# Nanobody mutations against Armadillo repeat-containing protein 1

The surface in question is a largely helical patch of Armadillo repeat-containing protein 1 from turkey (Meleagris gallopavo), where hydrophobic side chains lie among polar and acidic ones. The binder is a nanobody of 123 residues.

Target sequence: MNSTMSEEPDALSVVNQLRDLAADPLNRRAIVQDQGCLPGLILFLDHPSPPVVHSALLALRYLAECRANREKMKGELGMMLSLQNVIQK

Starting nanobody: QVQLQESGGGLVQAGGSLRLSCTASGRTSFLRAMGWFRQAPGKDREFVAAINLRSGSTDNAGSVKGRFTISRDNAKNTVYLQMNSLKPEDTAVYYCAASLLTGARAPRLYVYWGQGTQVTVSS

A model of the two together, with the target as the first chain:
Amino acid sequence: MNSTMSEEPDALSVVNQLRDLAADPLNRRAIVQDQGCLPGLILFLDHPSPPVVHSALLALRYLAECRANREKMKGELGMMLSLQNVIQK
Amino acid sequence: QVQLQESGGGLVQAGGSLRLSCTASGRTSFLRAMGWFRQAPGKDREFVAAINLRSGSTDNAGSVKGRFTISRDNAKNTVYLQMNSLKPEDTAVYYCAASLLTGARAPRLYVYWGQGTQVTVSS
């Protein structure tokens, strides 16, 4: 049995619930304004499980449909990528 | 996944106090907030109070400000609602709820819900 499968249920459950919340246009501002949700979704993009990555991408796509969110989302992704570059040198 | 269990409801005279408890069990590490909502007959579910599970910061609805205090026992995944100076208009079913977000007041942002506990304040 694959070790990815033994750890997947917790991460998949969380990201699916965030995706489902993000699917409702009324929730999109609140999700992006939360201090941990956007960074967490971005980190899920590096998860080894494809279903987790897929659900995180869909959640981010929903959030970006709200134009008011796009500047904060762009800044958060850029900051995460810059930190990754510094660590890897 | 997450189960929430309320306790502490009951019948109390106006001016009295009750303390509600809510224990979260299951996969609780992803929870960011827990709180309380209430619903009187014929009314919509109303935000009462919430606590940020990471920082301990609290948020109270204006209607209960100064009378209700939310707190947390970090070791037991339990939150409490201390309700003082109770009024007949506080009569409702009180629901514990948990969210993946902080700062949320709208019920649609809470993913997990308890069964509810009746609080009745008699005049």

Numbering is sequential along each chain and follows no antibody scheme. All structures and binding effects here are computed, not measured. Each design is compared with the baseline, the best design up to that point. The starting nanobody is the first baseline, and it has no reliably predicted position on the target.

## L101H

How does L101H, in the binder's CDR3 loop, compare with the baseline in predicted affinity?

Result: It falls short. Histidine puts a polar ring in place of a hydrophobic side chain, but neither version docks convincingly, so contacts cannot explain the loss. Leucine stays.

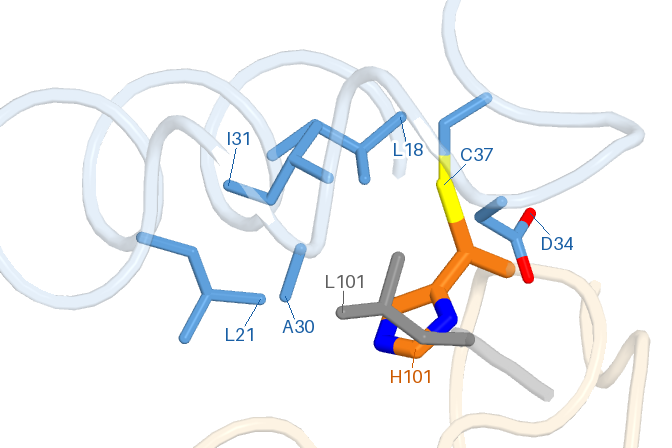
L101H beside target L18, A30, I31 and C37, with the old side chain gray, the new one orange and target residues blue. In every panel, a dashed line is a polar contact in that particular model; the discussion ignores those that don't recur across predictions.

## R32Y

Would you expect R32Y, in CDR1, to destabilise the complex?

Result: Yes, the complex is predicted to be less stable. A positive charge gives way to an aromatic ring, but with both placements uncertain, the cause is unclear. Arginine stays.

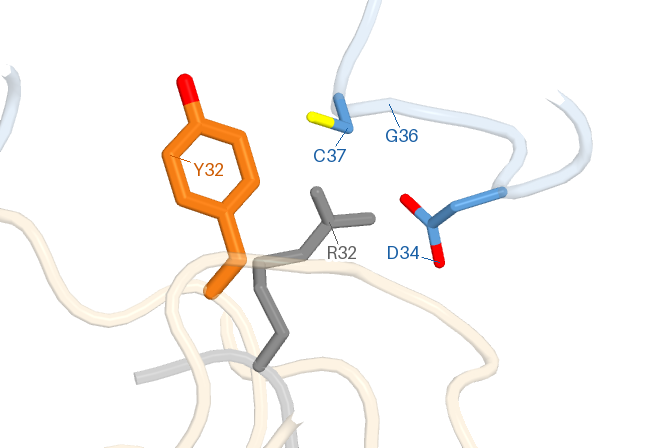
R32Y with target D34, G36 and C37.

## R27W

True or false: R27W, in CDR1, weakens predicted binding.

Result: False, it strengthens it. The nanobody now takes up a defined position, with tryptophan resting against target D10. The broad ring may offer a better contact surface than the flexible arginine does. R27W joins the baseline.

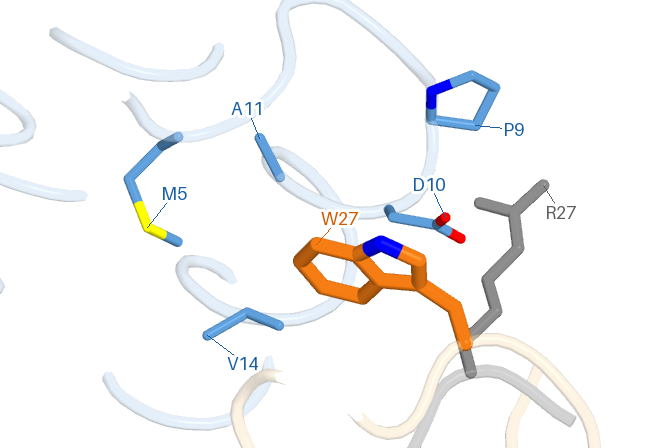
R27W with target P9, D10 and V14.

## L109V

Is L109V, in CDR3, predicted to improve on the baseline?

Result: No, it is a step backward. Leucine lies against target N27 and A30, whereas the valine design has no dependable placement. Valine is also hydrophobic, but probably too short to fill that space. Leucine stays.

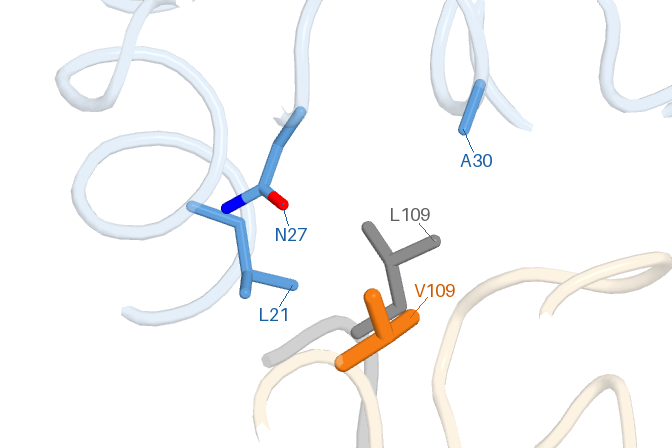
L109V with target L21, N27 and A30.

## L100Y

Which better describes L100Y, in CDR3: a stronger predicted binder than the baseline, or a weaker one?

Result: A stronger one. Leucine touches target L18. Tyrosine keeps that contact, reaches target V14 and Q17, and hydrogen-bonds to Q17. A ring with a polar tip seems well suited to a hydrophobic patch bordered by an amide. L100Y is carried forward.

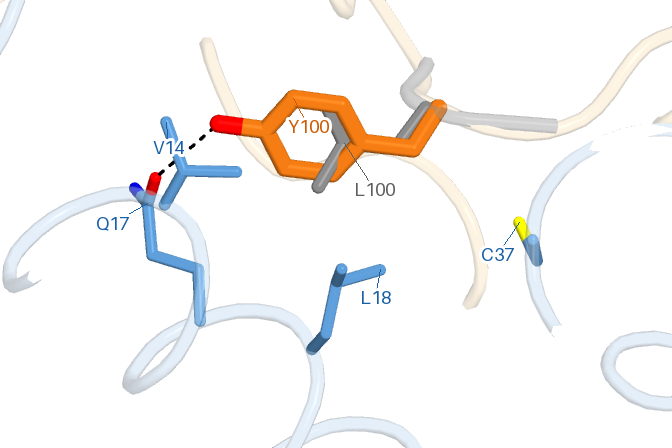
L100Y with target V14, Q17 and L18.

## W27K

How does W27K, in CDR1, compare with the baseline in predicted affinity?

Result: It falls far short. Tryptophan has no persistent target contact in this baseline, yet with lysine the binding arrangement becomes uncertain, so contacts do not explain the drop. Both arginine and lysine fare worse here, suggesting that the ring supports the loop in a way these charged chains cannot. Tryptophan stays.

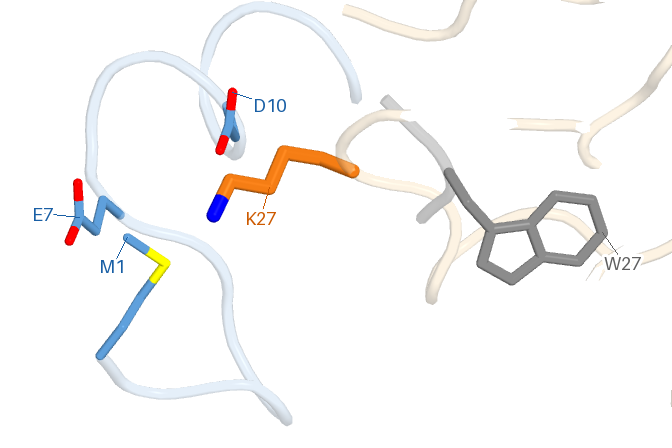
W27K with target M1, E7 and D10.

## S29L

Would you expect S29L, in CDR1, to destabilise the complex?

Result: Yes, the predicted destabilisation is large. Serine makes no lasting target contact, and the leucine design cannot be placed reliably. No lost contact accounts for this, though a larger side chain might disturb the loop. Serine stays.

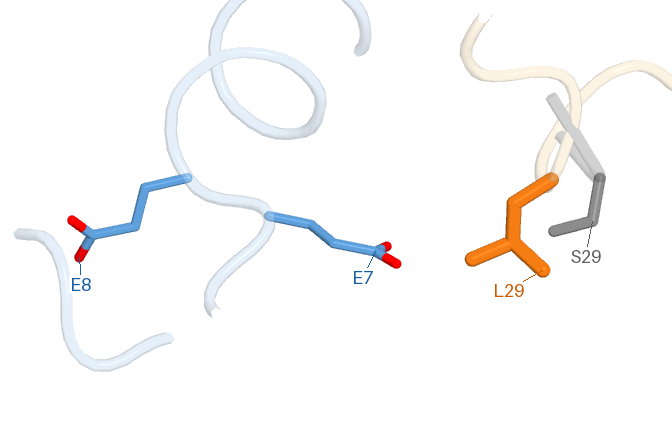
S29L with target E7 and E8.

## Y100D

True or false: Y100D, in CDR3, weakens predicted binding.

Result: True, and by a wide margin. Tyrosine covers target V14, Q17 and L18 and hydrogen-bonds to Q17, while aspartate leaves no clear binding arrangement. It probably fails both by removing the ring and by bringing a charge to a hydrophobic patch. Tyrosine stays.

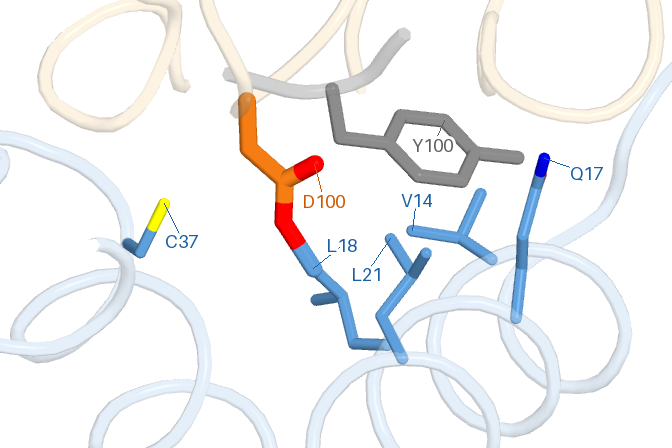
Y100D with target V14, Q17 and L18.

## R108K

Is R108K, in CDR3, predicted to improve on the baseline?

Result: No, it is a large step backward. Arginine lies along target L26 and N27 and hydrogen-bonds to N27, but the lysine design does not dock convincingly. Since the charge is retained, arginine's reach and flat, hydrogen-bonding guanidinium group are likely what matter. Arginine stays.

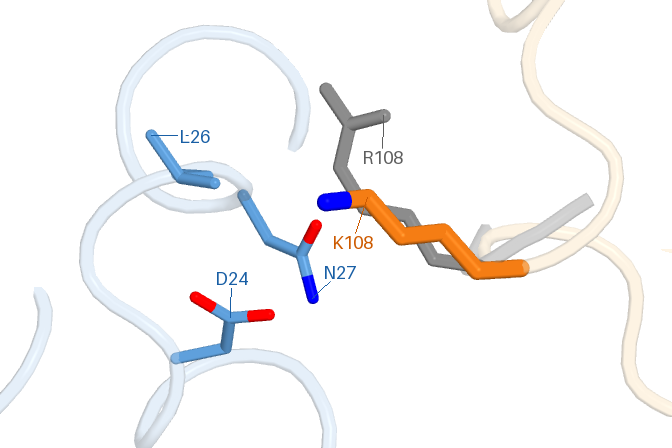
R108K with target D24, L26 and N27.

## S29Y

Which better describes S29Y, in CDR1: a stronger predicted binder than the baseline, or a weaker one?

Result: A much weaker one. Tyrosine replaces a serine with no regular target contact, and the placement becomes uncertain. As with leucine, bulk may be the problem, and offering a hydroxyl does not make up for it. Serine stays.

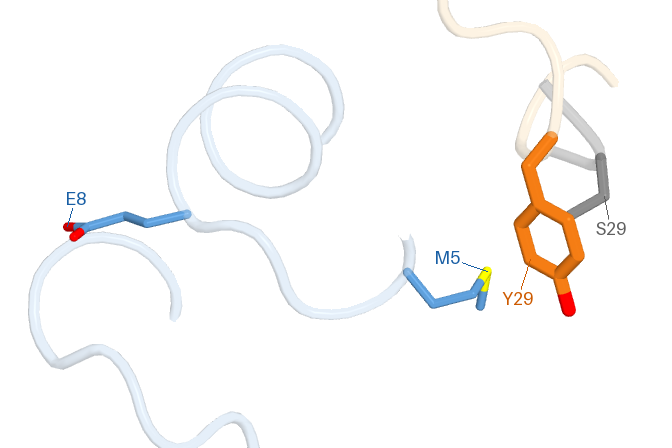
S29Y with target M5 and E8.

## V111I

How does V111I, in CDR3, compare with the baseline in predicted affinity?

Result: It falls short. Valine touches target L21, and isoleucine touches Q17 as well. However, binder Y100 loses its hydrogen bond to target Q17, and binder L101 loses contact with target A30. The extra carbon seems to gain local contact by unsettling its neighbours. Valine stays.

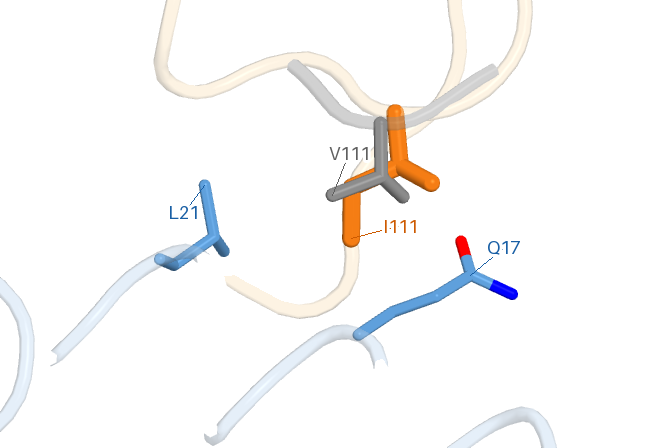
V111I with target Q17 and L21.

## M34V

Would you expect M34V, in CDR1, to destabilise the complex?

Result: No, the complex is predicted to be more stable. Neither side chain has a consistent target contact, so the benefit is presumably indirect. This position usually faces the nanobody's core, where valine could alter how the loops are supported. M34V is carried forward.

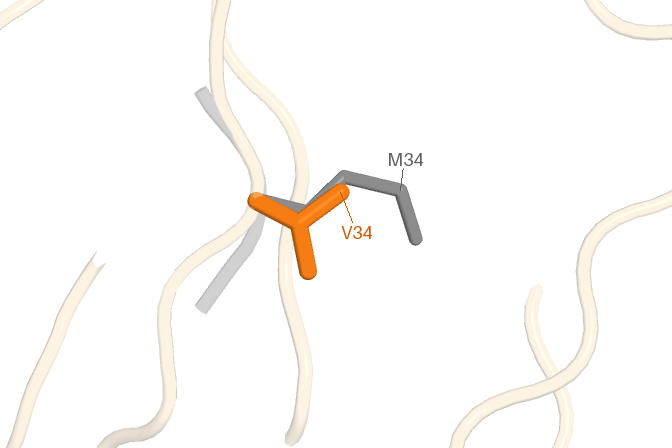
M34V, with no target residue close enough to be drawn.

## Y112N

True or false: Y112N, in CDR3, weakens predicted binding.

Result: False, it strengthens it greatly. Both residues hydrogen-bond to target Q17, and the differences lie elsewhere. Binder R108 gains a hydrogen bond from its backbone to target N27 and loses one to the backbone of target L26. Binder V111 gains contact with target Q17, while binder T102 gives up a hydrogen bond to target D34. The smaller asparagine may let the loop settle into a better fit. Y112N joins the baseline.

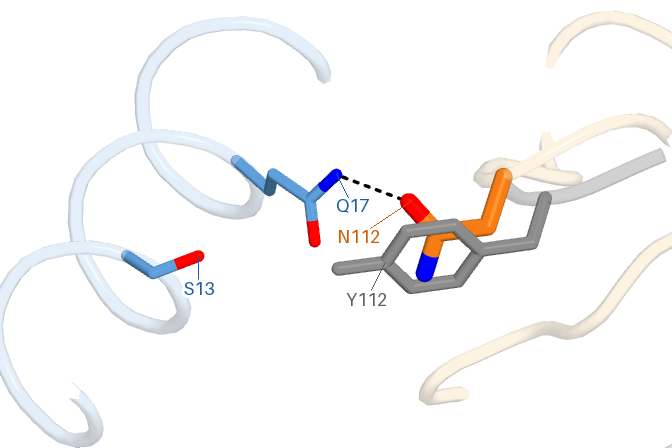
Y112N with target S13 and Q17.

## T102N

Is T102N, in CDR3, predicted to improve on the baseline?

Result: No, the two are roughly equal. Both residues hydrogen-bond to target D34 through their own backbone, which probably explains why exchanging these small polar side chains matters little. Threonine stays.

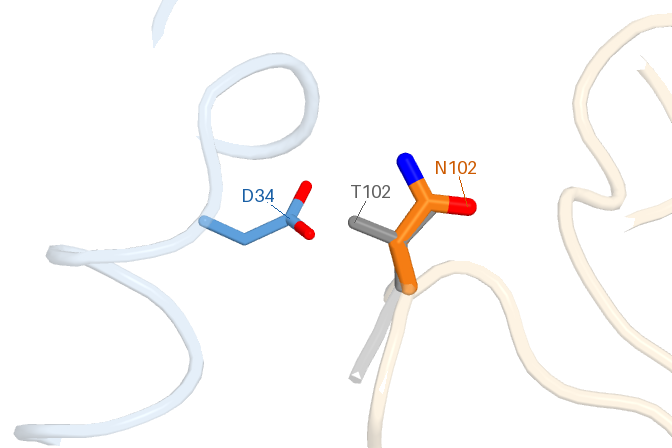
T102N with target D34.

## L101K

Which better describes L101K, in CDR3: a stronger predicted binder than the baseline, or a weaker one?

Result: A far weaker one. Leucine nestles among target A30, I31, D34 and C37, whereas the lysine design has no trustworthy placement. Despite the nearby aspartate, this site appears to prefer a hydrophobic side chain, which would also fit the earlier loss with histidine. Leucine stays.

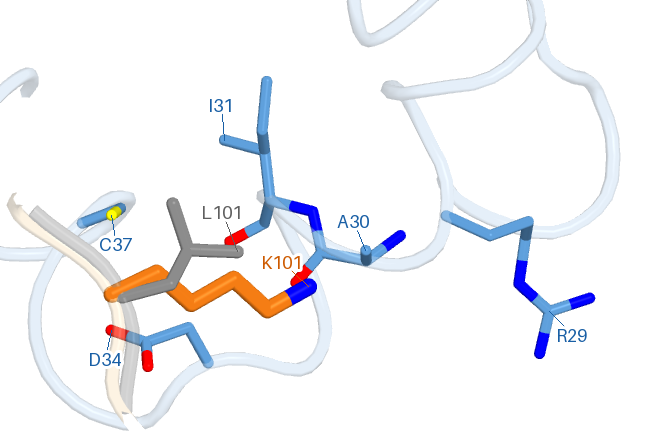
L101K laid onto the earlier design's pose, with target A30, I31, D34 and C37.

## F30Y

How does F30Y, in CDR1, compare with the baseline in predicted affinity?

Result: It matches closely. Either ring sits against target V14 and F44, so the shared aromatic surface probably does the work and the hydroxyl adds little. Phenylalanine stays.

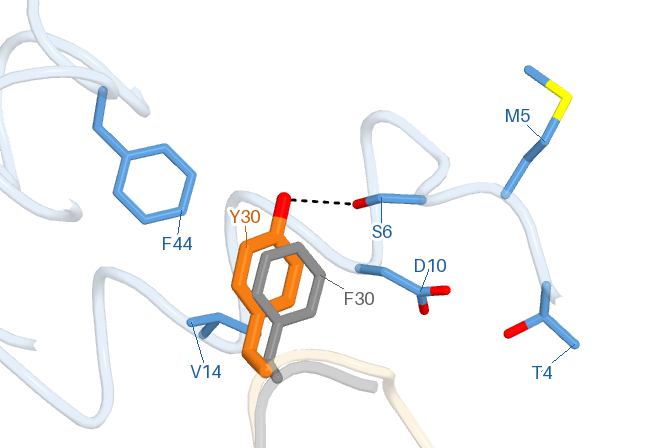
F30Y with target D10, V14 and F44.

## R108Y

Would you expect R108Y, in CDR3, to destabilise the complex?

Result: Yes, it is predicted to be far less stable. Arginine contacts target L26 and N27, hydrogen-bonding to N27 through both side chain and backbone. With tyrosine, the arrangement is no longer well defined. Neither a ring nor lysine's charge seems able to replace arginine's combination of reach and hydrogen bonding, so it stays.

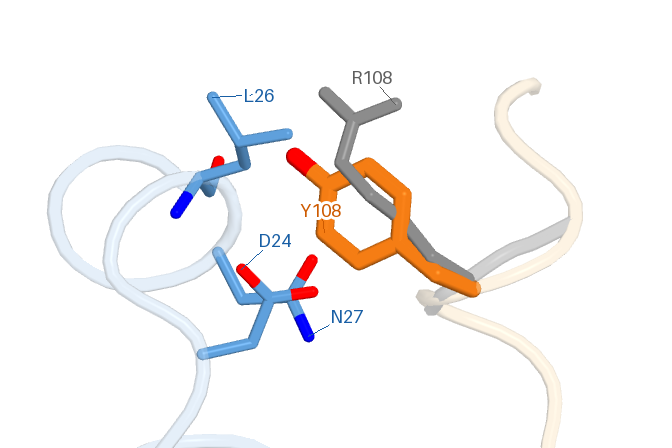
R108Y laid onto the earlier design's pose, with target D24, L26 and N27.

## The resulting nanobody

The best design overall carries R27W/M34V/L100Y/Y112N. It is predicted to bind far better than the starting nanobody, and its modelled interface is well defined.

Final sequence: QVQLQESGGGLVQAGGSLRLSCTASGWTSFLRAVGWFRQAPGKDREFVAAINLRSGSTDNAGSVKGRFTISRDNAKNTVYLQMNSLKPEDTAVYYCAASYLTGARAPRLYVNWGQGTQVTVSS

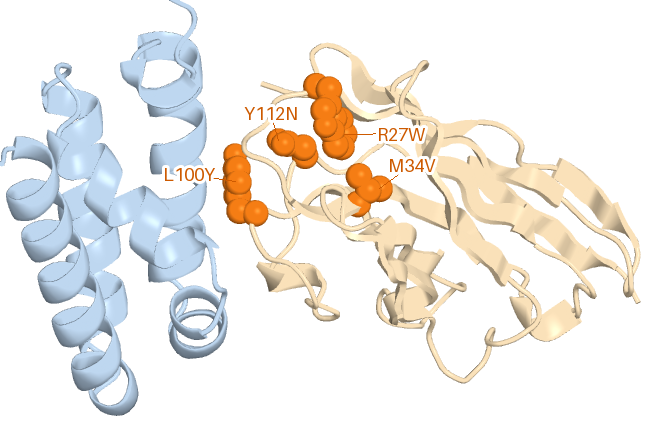
The whole final complex, with the target pale blue, the binder pale orange and side chains that differ from the start as orange spheres.

## What this target wants from a binder

The predictions favor an interface carried mainly by CDR3. Its hydrophobic contacts come from binder Y100 over target V14 and L18, leucine at 101 against target A30, I31 and C37, leucine at 109 by target N27 and A30, and a compact valine at 111 by target L21. CDR1 adds an aromatic ring at 30, either phenylalanine or tyrosine, against target V14 and F44.

Among polar contacts, target Q17 is central, hydrogen-bonding to binder Y100, N112 and the unvaried framework residue Q1. Asparagine is strongly preferred to tyrosine at binder 112, and arginine at 108 engages target N27. Binder 102 meets target D34 through its backbone and accepts threonine or asparagine.

The predictions also favor binder W27, S29, R32 and V34, though none holds a steady contact in the final model. They argue against positive charge at binder 27, bulk at 29, aspartate at 100, histidine or lysine at 101, and tyrosine at 108. Even the conservative mutations R108K, L109V and V111I lower predicted binding, so shape appears to matter here as well as chemical class.